# Designing a minibinder against an HTH arsR-type domain-containing protein

The target is a bacterial HTH arsR-type domain-containing protein.

Target sequence: MKFEKVDEMAMFYKVIGDPTRVKILYTLLEKEHNVSEIADALEMTPSAISHQLSRLKQFRLVKSKRVGKEIYYSLDDDHVLQIFNLTLEHLEHQ

Starting minibinder sequence: RRVRDMSEAEEREIIREVTRRVLRENGLDPDNPRIFNFYFEQAIDFFEMGYSASMKGASEERLRRDLEDFAKDMIEFNRELGLQ

Folding the sequences together gives this model.
């Protein structure tokens, strides 16, 4: 086993473990959104959301695609969705 | 001048200039292609997220300030994570 993955995993959880980033991921659970939609939903500025999306994208928690002149964000893959859903299920046993 | 009056090449050159300067001012080597490309590509994404459509009336000086703030934020973020 490579200990590099342990450090990467710890860092991955640190990135997820921010309330604002969790809220952003939550808005993306069911469909993609652009920066303005996320900003409106969370009552934050587009600039603040853009900073957070850059952090999430760096760690492949979200991905982007261009649709016309707009850029839309979604969860990066099914594994990110599964991690989020399992966490929610775990918390609901409380 | 305004962001809407810039060509794509001019936009990219401003982003490059700001990114290089912020890296240098924060003790990172802008001539290291791994470091430069890492932050430059993020700055390009930041510009496209919010500036190409909604901030076209913004001044070049406002753009430069926002790019500086973004680059500093990303440097601080990666340092907090122990990646620098």
């Amino acid at each position: 086993m490579k200990f590099e993955k342990v450090d990467e995993m710890a860092m991955f959880y640190k990135v997820i473990g921010d309330p604002t980033r969790v809220k952003i991921l939550y808005t993306l659970l069911e469909k993609e959104h652009n920066v303005s939609e996320i900003a409106d939903a969370l009552e934050m500025t587009p600039s603040a959301i853009s900073h957070q999306l850059s952090r999430l994208k760096q760690f492949r928690l979200v991905k982007s695609k261009r649709v016309g002149k707009e850029i839309y964000y979604s969860l990066d893959d099914d594994h990110v969705l599964q991690i989020f859903n399992l966490t929610l299920e775990h918390l609901e046993h409380q | 001048r305004r962001v809407r009056d810039m060509s794509e090449a001019e936009e990219r050159e401003i982003i490059r200039e700001v990114t290089r300067r912020v890296l240098r001012e924060n003790g990172l080597d802008p001539d290291n292609p791994r470091i430069f490309n890492f932050y430059f590509e993020q700055a390009i994404d930041f510009f496209e997220m919010g500036y190409s459509a909604s901030m076209k009336g913004a001044s070049e000086e406002r753009l430069r300030r926002d790019l500086e703030d973004f680059a500093k934020d990303m440097i601080e973020f990666n340092r907090e994570l122990g990646l620098q």

Every structure and every change in binding described here was computed, not measured in an experiment.

1. The starting design is the first template, and the first design adds two mutations to it, Asp45Glu and Phe70Leu. Together they are predicted to bind much more weakly. In the template, Asp45 on binder helix 2 forms a salt bridge with target Lys57, and Phe70 on binder helix 3 packs against target His51 and Ser54. The model no longer places the new design reliably on the target. Glutamate keeps the negative charge, while leucine gives up an aromatic ring, but the pair cannot be separated here. The template is unchanged.

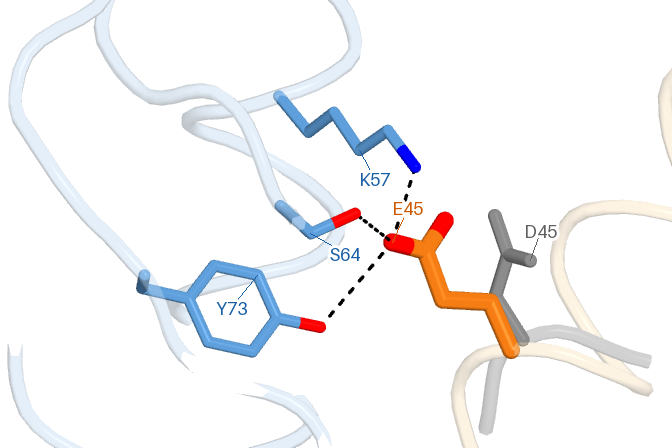
Close-up of Asp45Glu with target residues Lys57, Ser64 and Tyr73; the old side chain is gray, the new one orange and the target's residues blue. Throughout, dashed lines are the polar contacts of just the one model drawn; only those that persist from model to model count as bonds in the text.

2. The next design carries one mutation, Met74Gln, on binder helix 3. It falls far behind the template in the prediction, and the template stays. Met74 lies against target Ser54 and Arg55; with glutamine there, no dependable binding arrangement emerges. A likely reason is that glutamine's polar end is a poorer packing partner than methionine's greasy side chain.

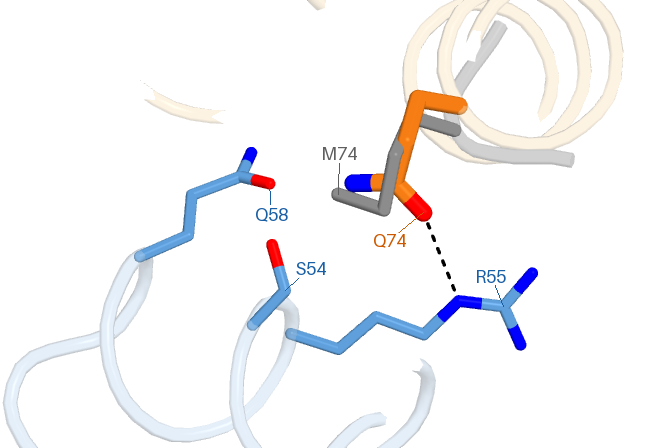
Close-up of Met74Gln with target residues Ser54, Arg55 and Gln58.

3. Glu48Asp and Asp73His are tried together, and the pair is predicted to be strongly deleterious. The template's Glu48, on binder helix 2, forms a salt bridge with target Arg66. Its Asp73, on helix 3, forms a salt bridge with target Arg55 and both hydrogen-bonds to and packs against target His51. The predicted complex loses its definition, so neither set of contacts can be traced. Histidine lacks aspartate's negative charge, which may cost the pairing with Arg55, but the shorter acid at 48 could also contribute. Neither mutation is kept.

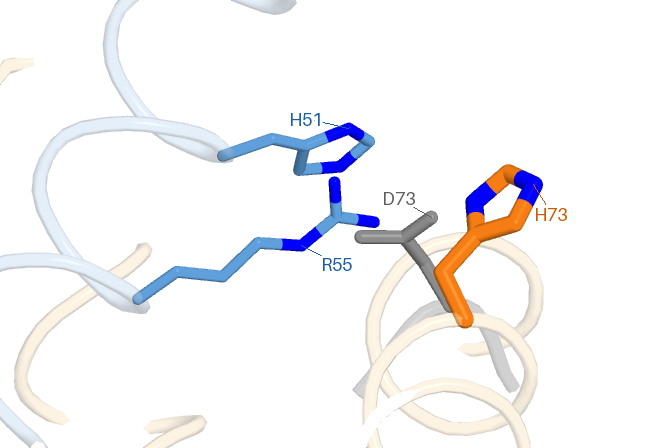
Close-up of Asp73His with target residues His51 and Arg55.

4. Phe70Tyr, a single mutation on binder helix 3, is predicted to bind much more weakly. Phenylalanine packs on target His51 and Ser54, whereas the tyrosine version has no trustworthy placement. The ring is retained, so the added polar hydroxyl is the obvious suspect, though the contacts cannot confirm it. Phe70 remains in the template.

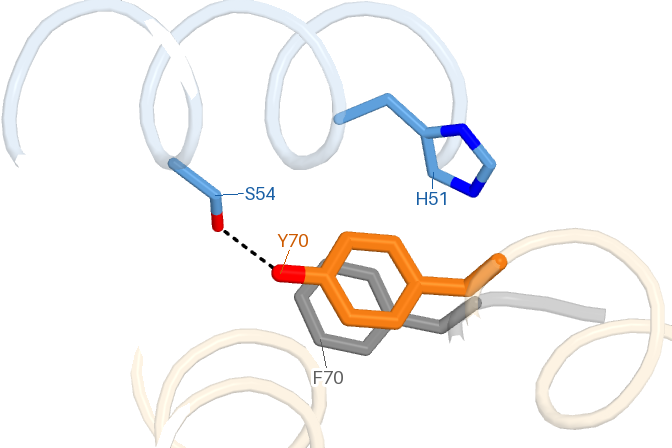
Close-up of Phe70Tyr with target residues His51 and Ser54.

5. Phe38Trp changes one aromatic residue for a larger one on binder helix 2. This design also comes out far behind. Phe38 packs on target Gln58, and with tryptophan the model cannot settle on how the binder sits. The extra bulk may be hard to accommodate, but no surviving contact shows where it would clash. The template keeps Phe38.

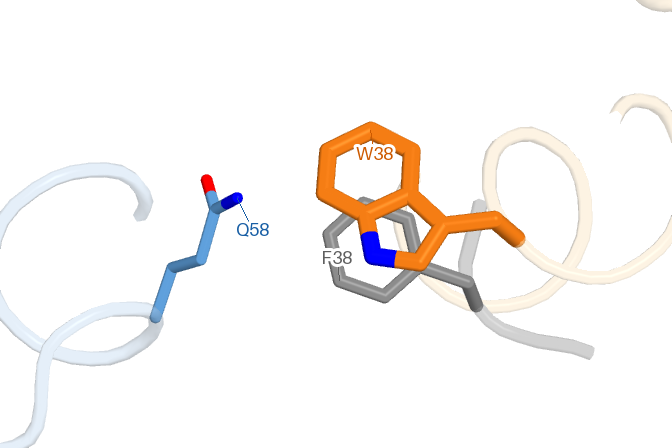
Close-up of Phe38Trp with target residue Gln58.

6. Glu48Arg on binder helix 2 is combined with Leu83Ile in the loop near the binder's end. The combination is predicted to be highly deleterious and is dropped. Glu48 pairs with target Arg66, and Leu83 packs on target Met11; neither contact can be followed in the new design, whose position on the target is uncertain. Arginine at 48 would put positive charge near a positive target residue, a plausible cause of trouble, although the leucine change was not tested separately.

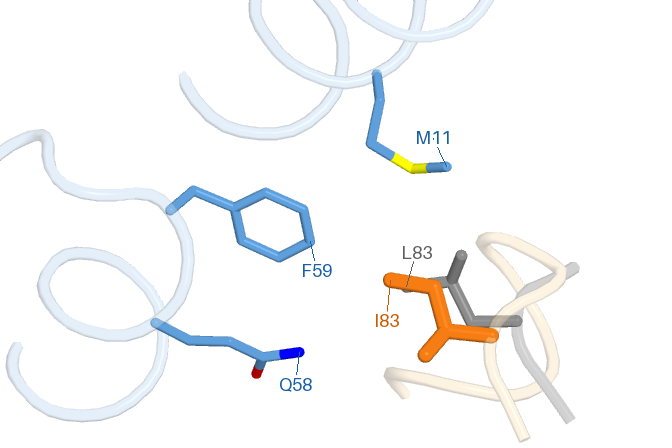
Close-up of Leu83Ile with target residues Met11, Gln58 and Phe59.

7. Two helix 3 mutations, Phe70His and Leu81Val, come next. Binding is predicted to be much weaker, and the template carries on unaltered. Phe70 covers target His51 and Ser54, while Leu81 packs on target Met11, Lys14, Val15 and Phe59. With both replaced, the modelled interface is no longer credible. Histidine is more polar than phenylalanine and valine is smaller than leucine, so either could reduce hydrophobic packing; their shares are unknown.

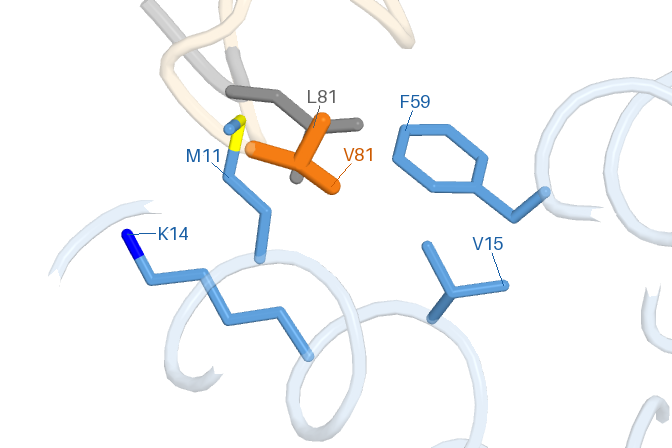
Close-up of Leu81Val with target residues Met11, Lys14, Val15 and Phe59.

8. Phe38Met and Phe70Ser remove two aromatic rings at once, one from each binding helix. The design ranks far below the template in the prediction. Phe38 had packed on target Gln58 and Phe70 on target His51 and Ser54, but the altered binder has no clear docked position. Serine is small and polar, so it probably cannot replace phenylalanine's packing, though the methionine may matter too. Both phenylalanines stay.

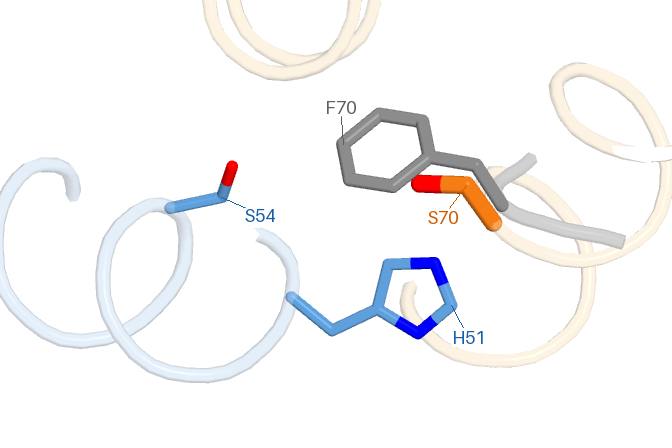
Close-up of Phe70Ser with target residues His51 and Ser54.

9. Gly50Met on binder helix 2 is paired with Asn78Arg on helix 3. This design is predicted to bind more tightly, and both mutations enter the template. Gly50 had no steady target contact; Met50 packs on target Pro46, Ser47 and Ser50. At 78, asparagine's hydrogen bond to target Gln58 gives way to only a light touch by arginine, and Met74 loses its packing on target Arg55. The new contacts suggest that methionine's added hydrophobic surface helps, but the two mutations were not scored apart.

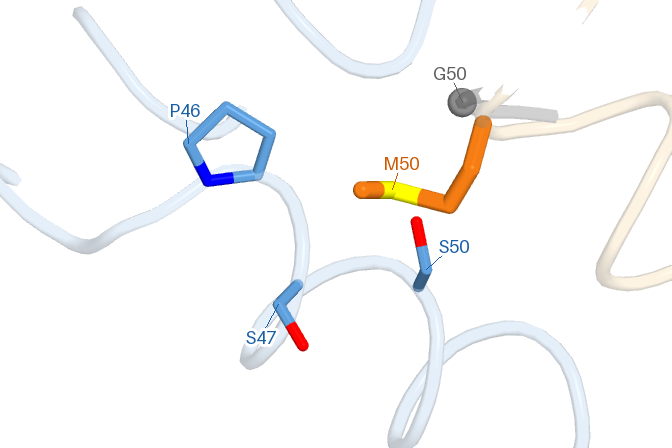
Close-up of Gly50Met with target residues Pro46, Ser47 and Ser50.

10. On this new template, Arg78Lys and Leu83Val are introduced together. They are predicted to be deleterious, and the template is retained. Lysine, like arginine, makes only marginal contact with target Gln58, and Val83 still packs on target Met11. Elsewhere, Phe46 stops packing on target His51. Valine's smaller size may weaken the packing at 83, but the direct contacts hardly change and do not account for the result.

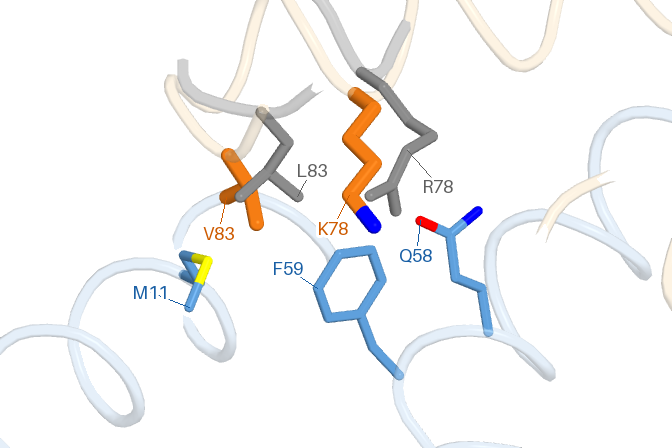
Close-up of Leu83Val and Arg78Lys with target residues Met11, Gln58 and Phe59.

11. Gln42Lys, on binder helix 2, comes out behind in the prediction. Glutamine makes slight contact with target Ser54; lysine makes equally slight contact with target Gln58. The mutation adds a positive charge without gaining an opposite charge to pair with, which may explain part of the loss. Gln42 stays in the template.

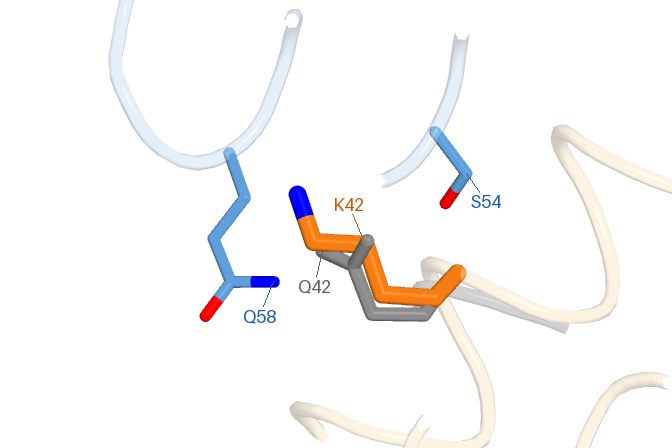
Close-up of Gln42Lys with target residues Ser54 and Gln58.

12. Ala58Tyr in a binder loop and Phe70Val on helix 3 form the next pair. The design is predicted to bind more weakly, so neither is adopted. Position 58 has no steady target contact before or after. Val70 still packs on target His51 but loses Ser54, consistent with its smaller side chain. Met50 also loses target Ser50, while Ser52 gains packing on target Glu70 and Met74 gains Arg55 and Gln58. Those gains do not rescue the pair.

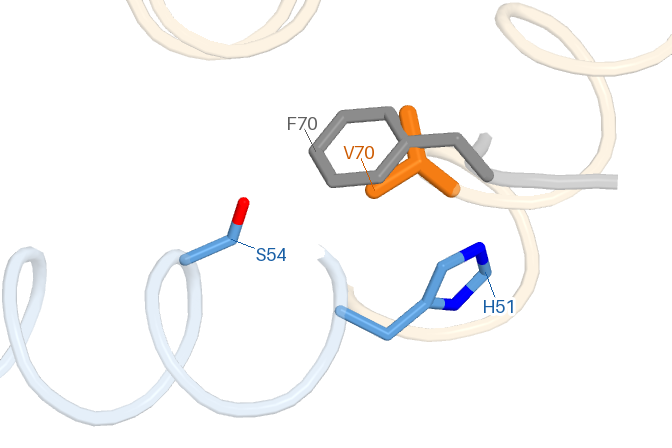
Close-up of Phe70Val with target residues His51 and Ser54.

13. Phe70Leu now appears alone, on the current template. It is predicted to bind much more weakly. Leucine only grazes target His51 and Ser54, where phenylalanine packs firmly. Phe46 also loses His51, and Met50 loses target Ser47. New packing by Glu48 on target Ile71, Met74 on Arg55 and Phe77 on Arg21 does not compensate. The missing aromatic surface is a reasonable explanation, and Phe70 is kept.

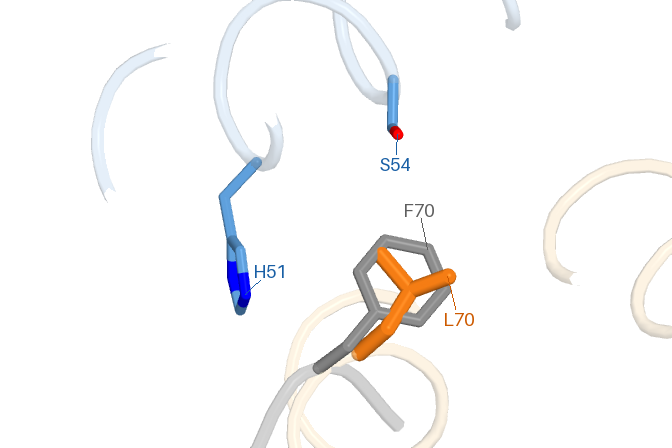
Close-up of Phe70Leu with target residues His51 and Ser54.

14. Met49Leu, on binder helix 2, is predicted to be deleterious. Both residues pack on target Val35, Ser50 and Tyr73, but leucine exchanges methionine's contact with Leu53 for one with Ile71. Both side chains are hydrophobic, so the difference may lie in their shape; the contact list alone does not settle it. The template retains Met49.

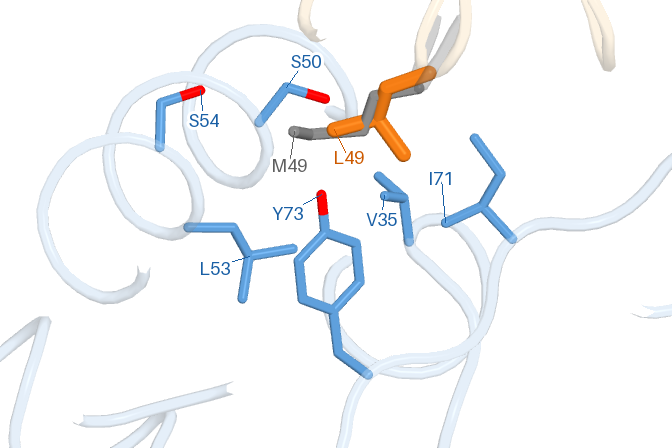
Close-up of Met49Leu with target residues Val35, Ser50, Leu53, Ser54, Ile71 and Tyr73.

15. Phe70Trp is predicted to be roughly neutral. Tryptophan keeps the packing on target His51 and Ser54 and adds a hydrogen bond to Ser54. Met74 gains packing on target Arg55 and Arg78 on Gln58, while Phe46 loses His51. A large aromatic side chain evidently preserves the local packing in the model, and the gains and losses may offset each other. With no clear advantage, the mutation is not carried forward.

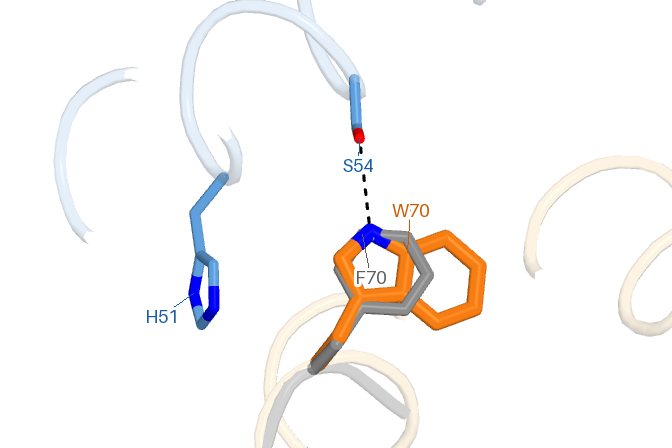
Close-up of Phe70Trp with target residues His51 and Ser54.

16. Asp73Trp, on binder helix 3, is predicted to weaken binding severely. Aspartate packs on and hydrogen-bonds to target His51 and forms a salt bridge with target Arg55. Tryptophan leaves the model without a convincing bound arrangement. It has no negative charge to offer Arg55, which probably contributes. Asp73 remains.

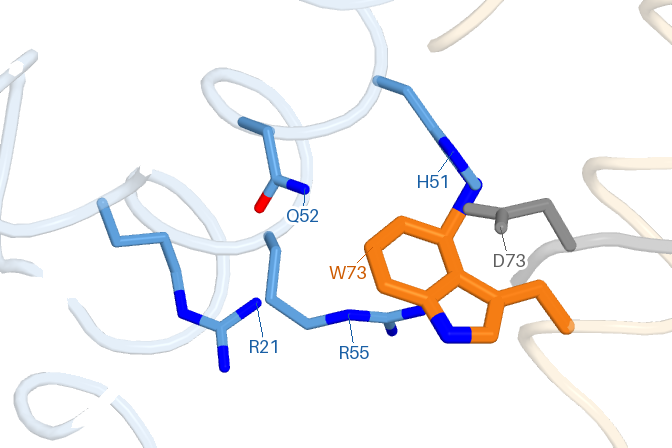
Close-up of Asp73Trp with target residues Arg21, His51, Gln52 and Arg55.

17. Asp45Trp, on binder helix 2, is predicted to bind more weakly, though the complex stays well enough defined to compare. The salt bridge from Asp45 to target Lys57 is replaced by tryptophan packing on the same lysine, and Arg78 gains packing on target Gln58. Losing the charge pairing seems to cost more than the new packing returns. The template keeps Asp45.

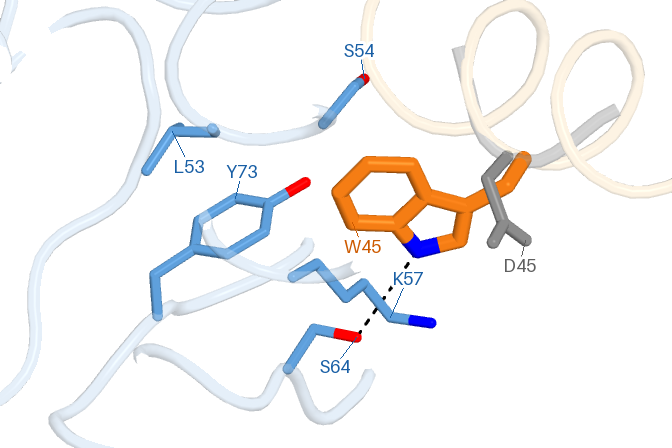
Close-up of Asp45Trp with target residues Leu53, Ser54, Lys57, Ser64 and Tyr73.

18. Phe77Leu, on binder helix 3, puts the design far behind in the prediction. Phe77 packs on target Val15, Arg55 and Phe59; after the change, the model gives no reliable account of the interface. Leucine is hydrophobic but smaller and lacks the ring, so it may not fill the same space. Phe77 is retained.

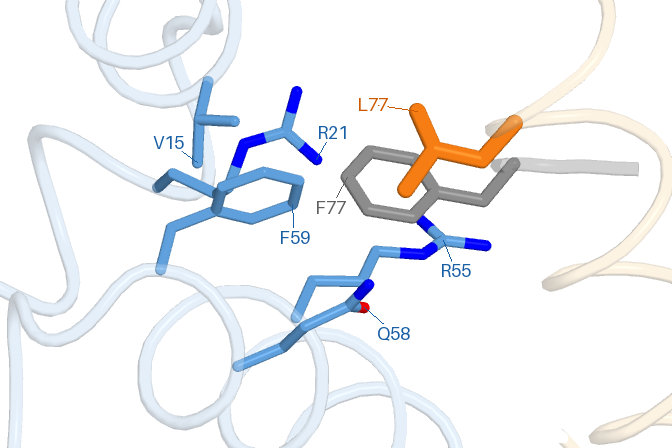
Close-up of Phe77Leu with target residues Val15, Arg21, Arg55, Gln58 and Phe59.

19. Gln42Met, on binder helix 2, is predicted to be beneficial, and it joins the template. Glutamine's faint contact with target Ser54 becomes methionine packing on target Gln58. Glu48 also gains packing on target Ile71, Met74 on Arg55 and Leu83 on Phe59. Methionine's flexible, uncharged side chain probably suits this spot better than glutamine or lysine.

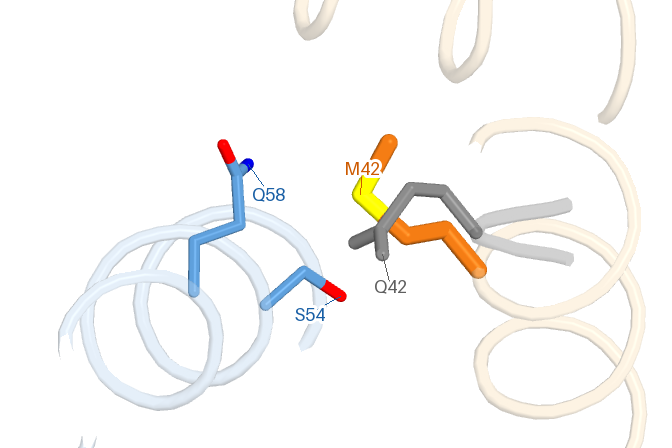
Close-up of Gln42Met with target residues Ser54 and Gln58.

The best design overall is this last one, which carries Gln42Met, Gly50Met and Asn78Arg. It is predicted to bind much more tightly than the starting design.

Final minibinder sequence: RRVRDMSEAEEREIIREVTRRVLRENGLDPDNPRIFNFYFEMAIDFFEMMYSASMKGASEERLRRDLEDFAKDMIEFRRELGLQ

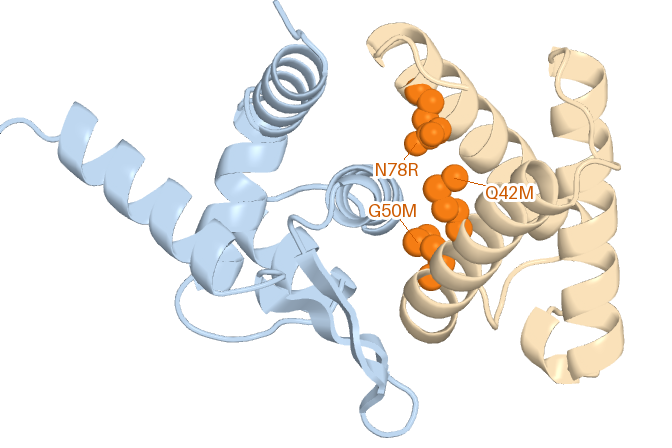
The whole final complex, with the target pale blue, the binder pale orange and the side chains that differ from the start shown as orange spheres.

What this target wants, according to the predictions, is a two-helix surface that combines hydrophobic packing with well-placed negative charge. On binder helix 2, methionine is favored at 42, against target Gln58, and at 49, against Val35, Ser50, Leu53 and Tyr73. Met50 covers Pro46, Ser47 and Ser50, but its benefit was seen only alongside Asn78Arg. Phe38 is best left alone, since tryptophan there is predicted to be very costly.

On helix 3, position 70 calls for phenylalanine or tryptophan against His51 and Ser54. Being aromatic is not enough, because tyrosine fares badly, and leucine does too. Phe77 should stay aromatic beside Val15, Arg55 and Phe59, and Met74 should stay hydrophobic. Leu81 and Leu83 extend the packing to Met11 and Phe59; their replacements did poorly, but only in combination with other mutations.

The target's positive residues favor acids on the binder: Asp45 for Lys57, Asp73 for Arg55 and, with less certainty, Glu48 for Arg66. Tryptophan is disfavored at both 45 and 73. Arg78 reaches Gln58 by hydrogen bonding and packing in the final model, though its own contribution remains unresolved. The changes to avoid are those that shrink or add polarity to the packing residues, or that remove the acids facing Lys57 and Arg55.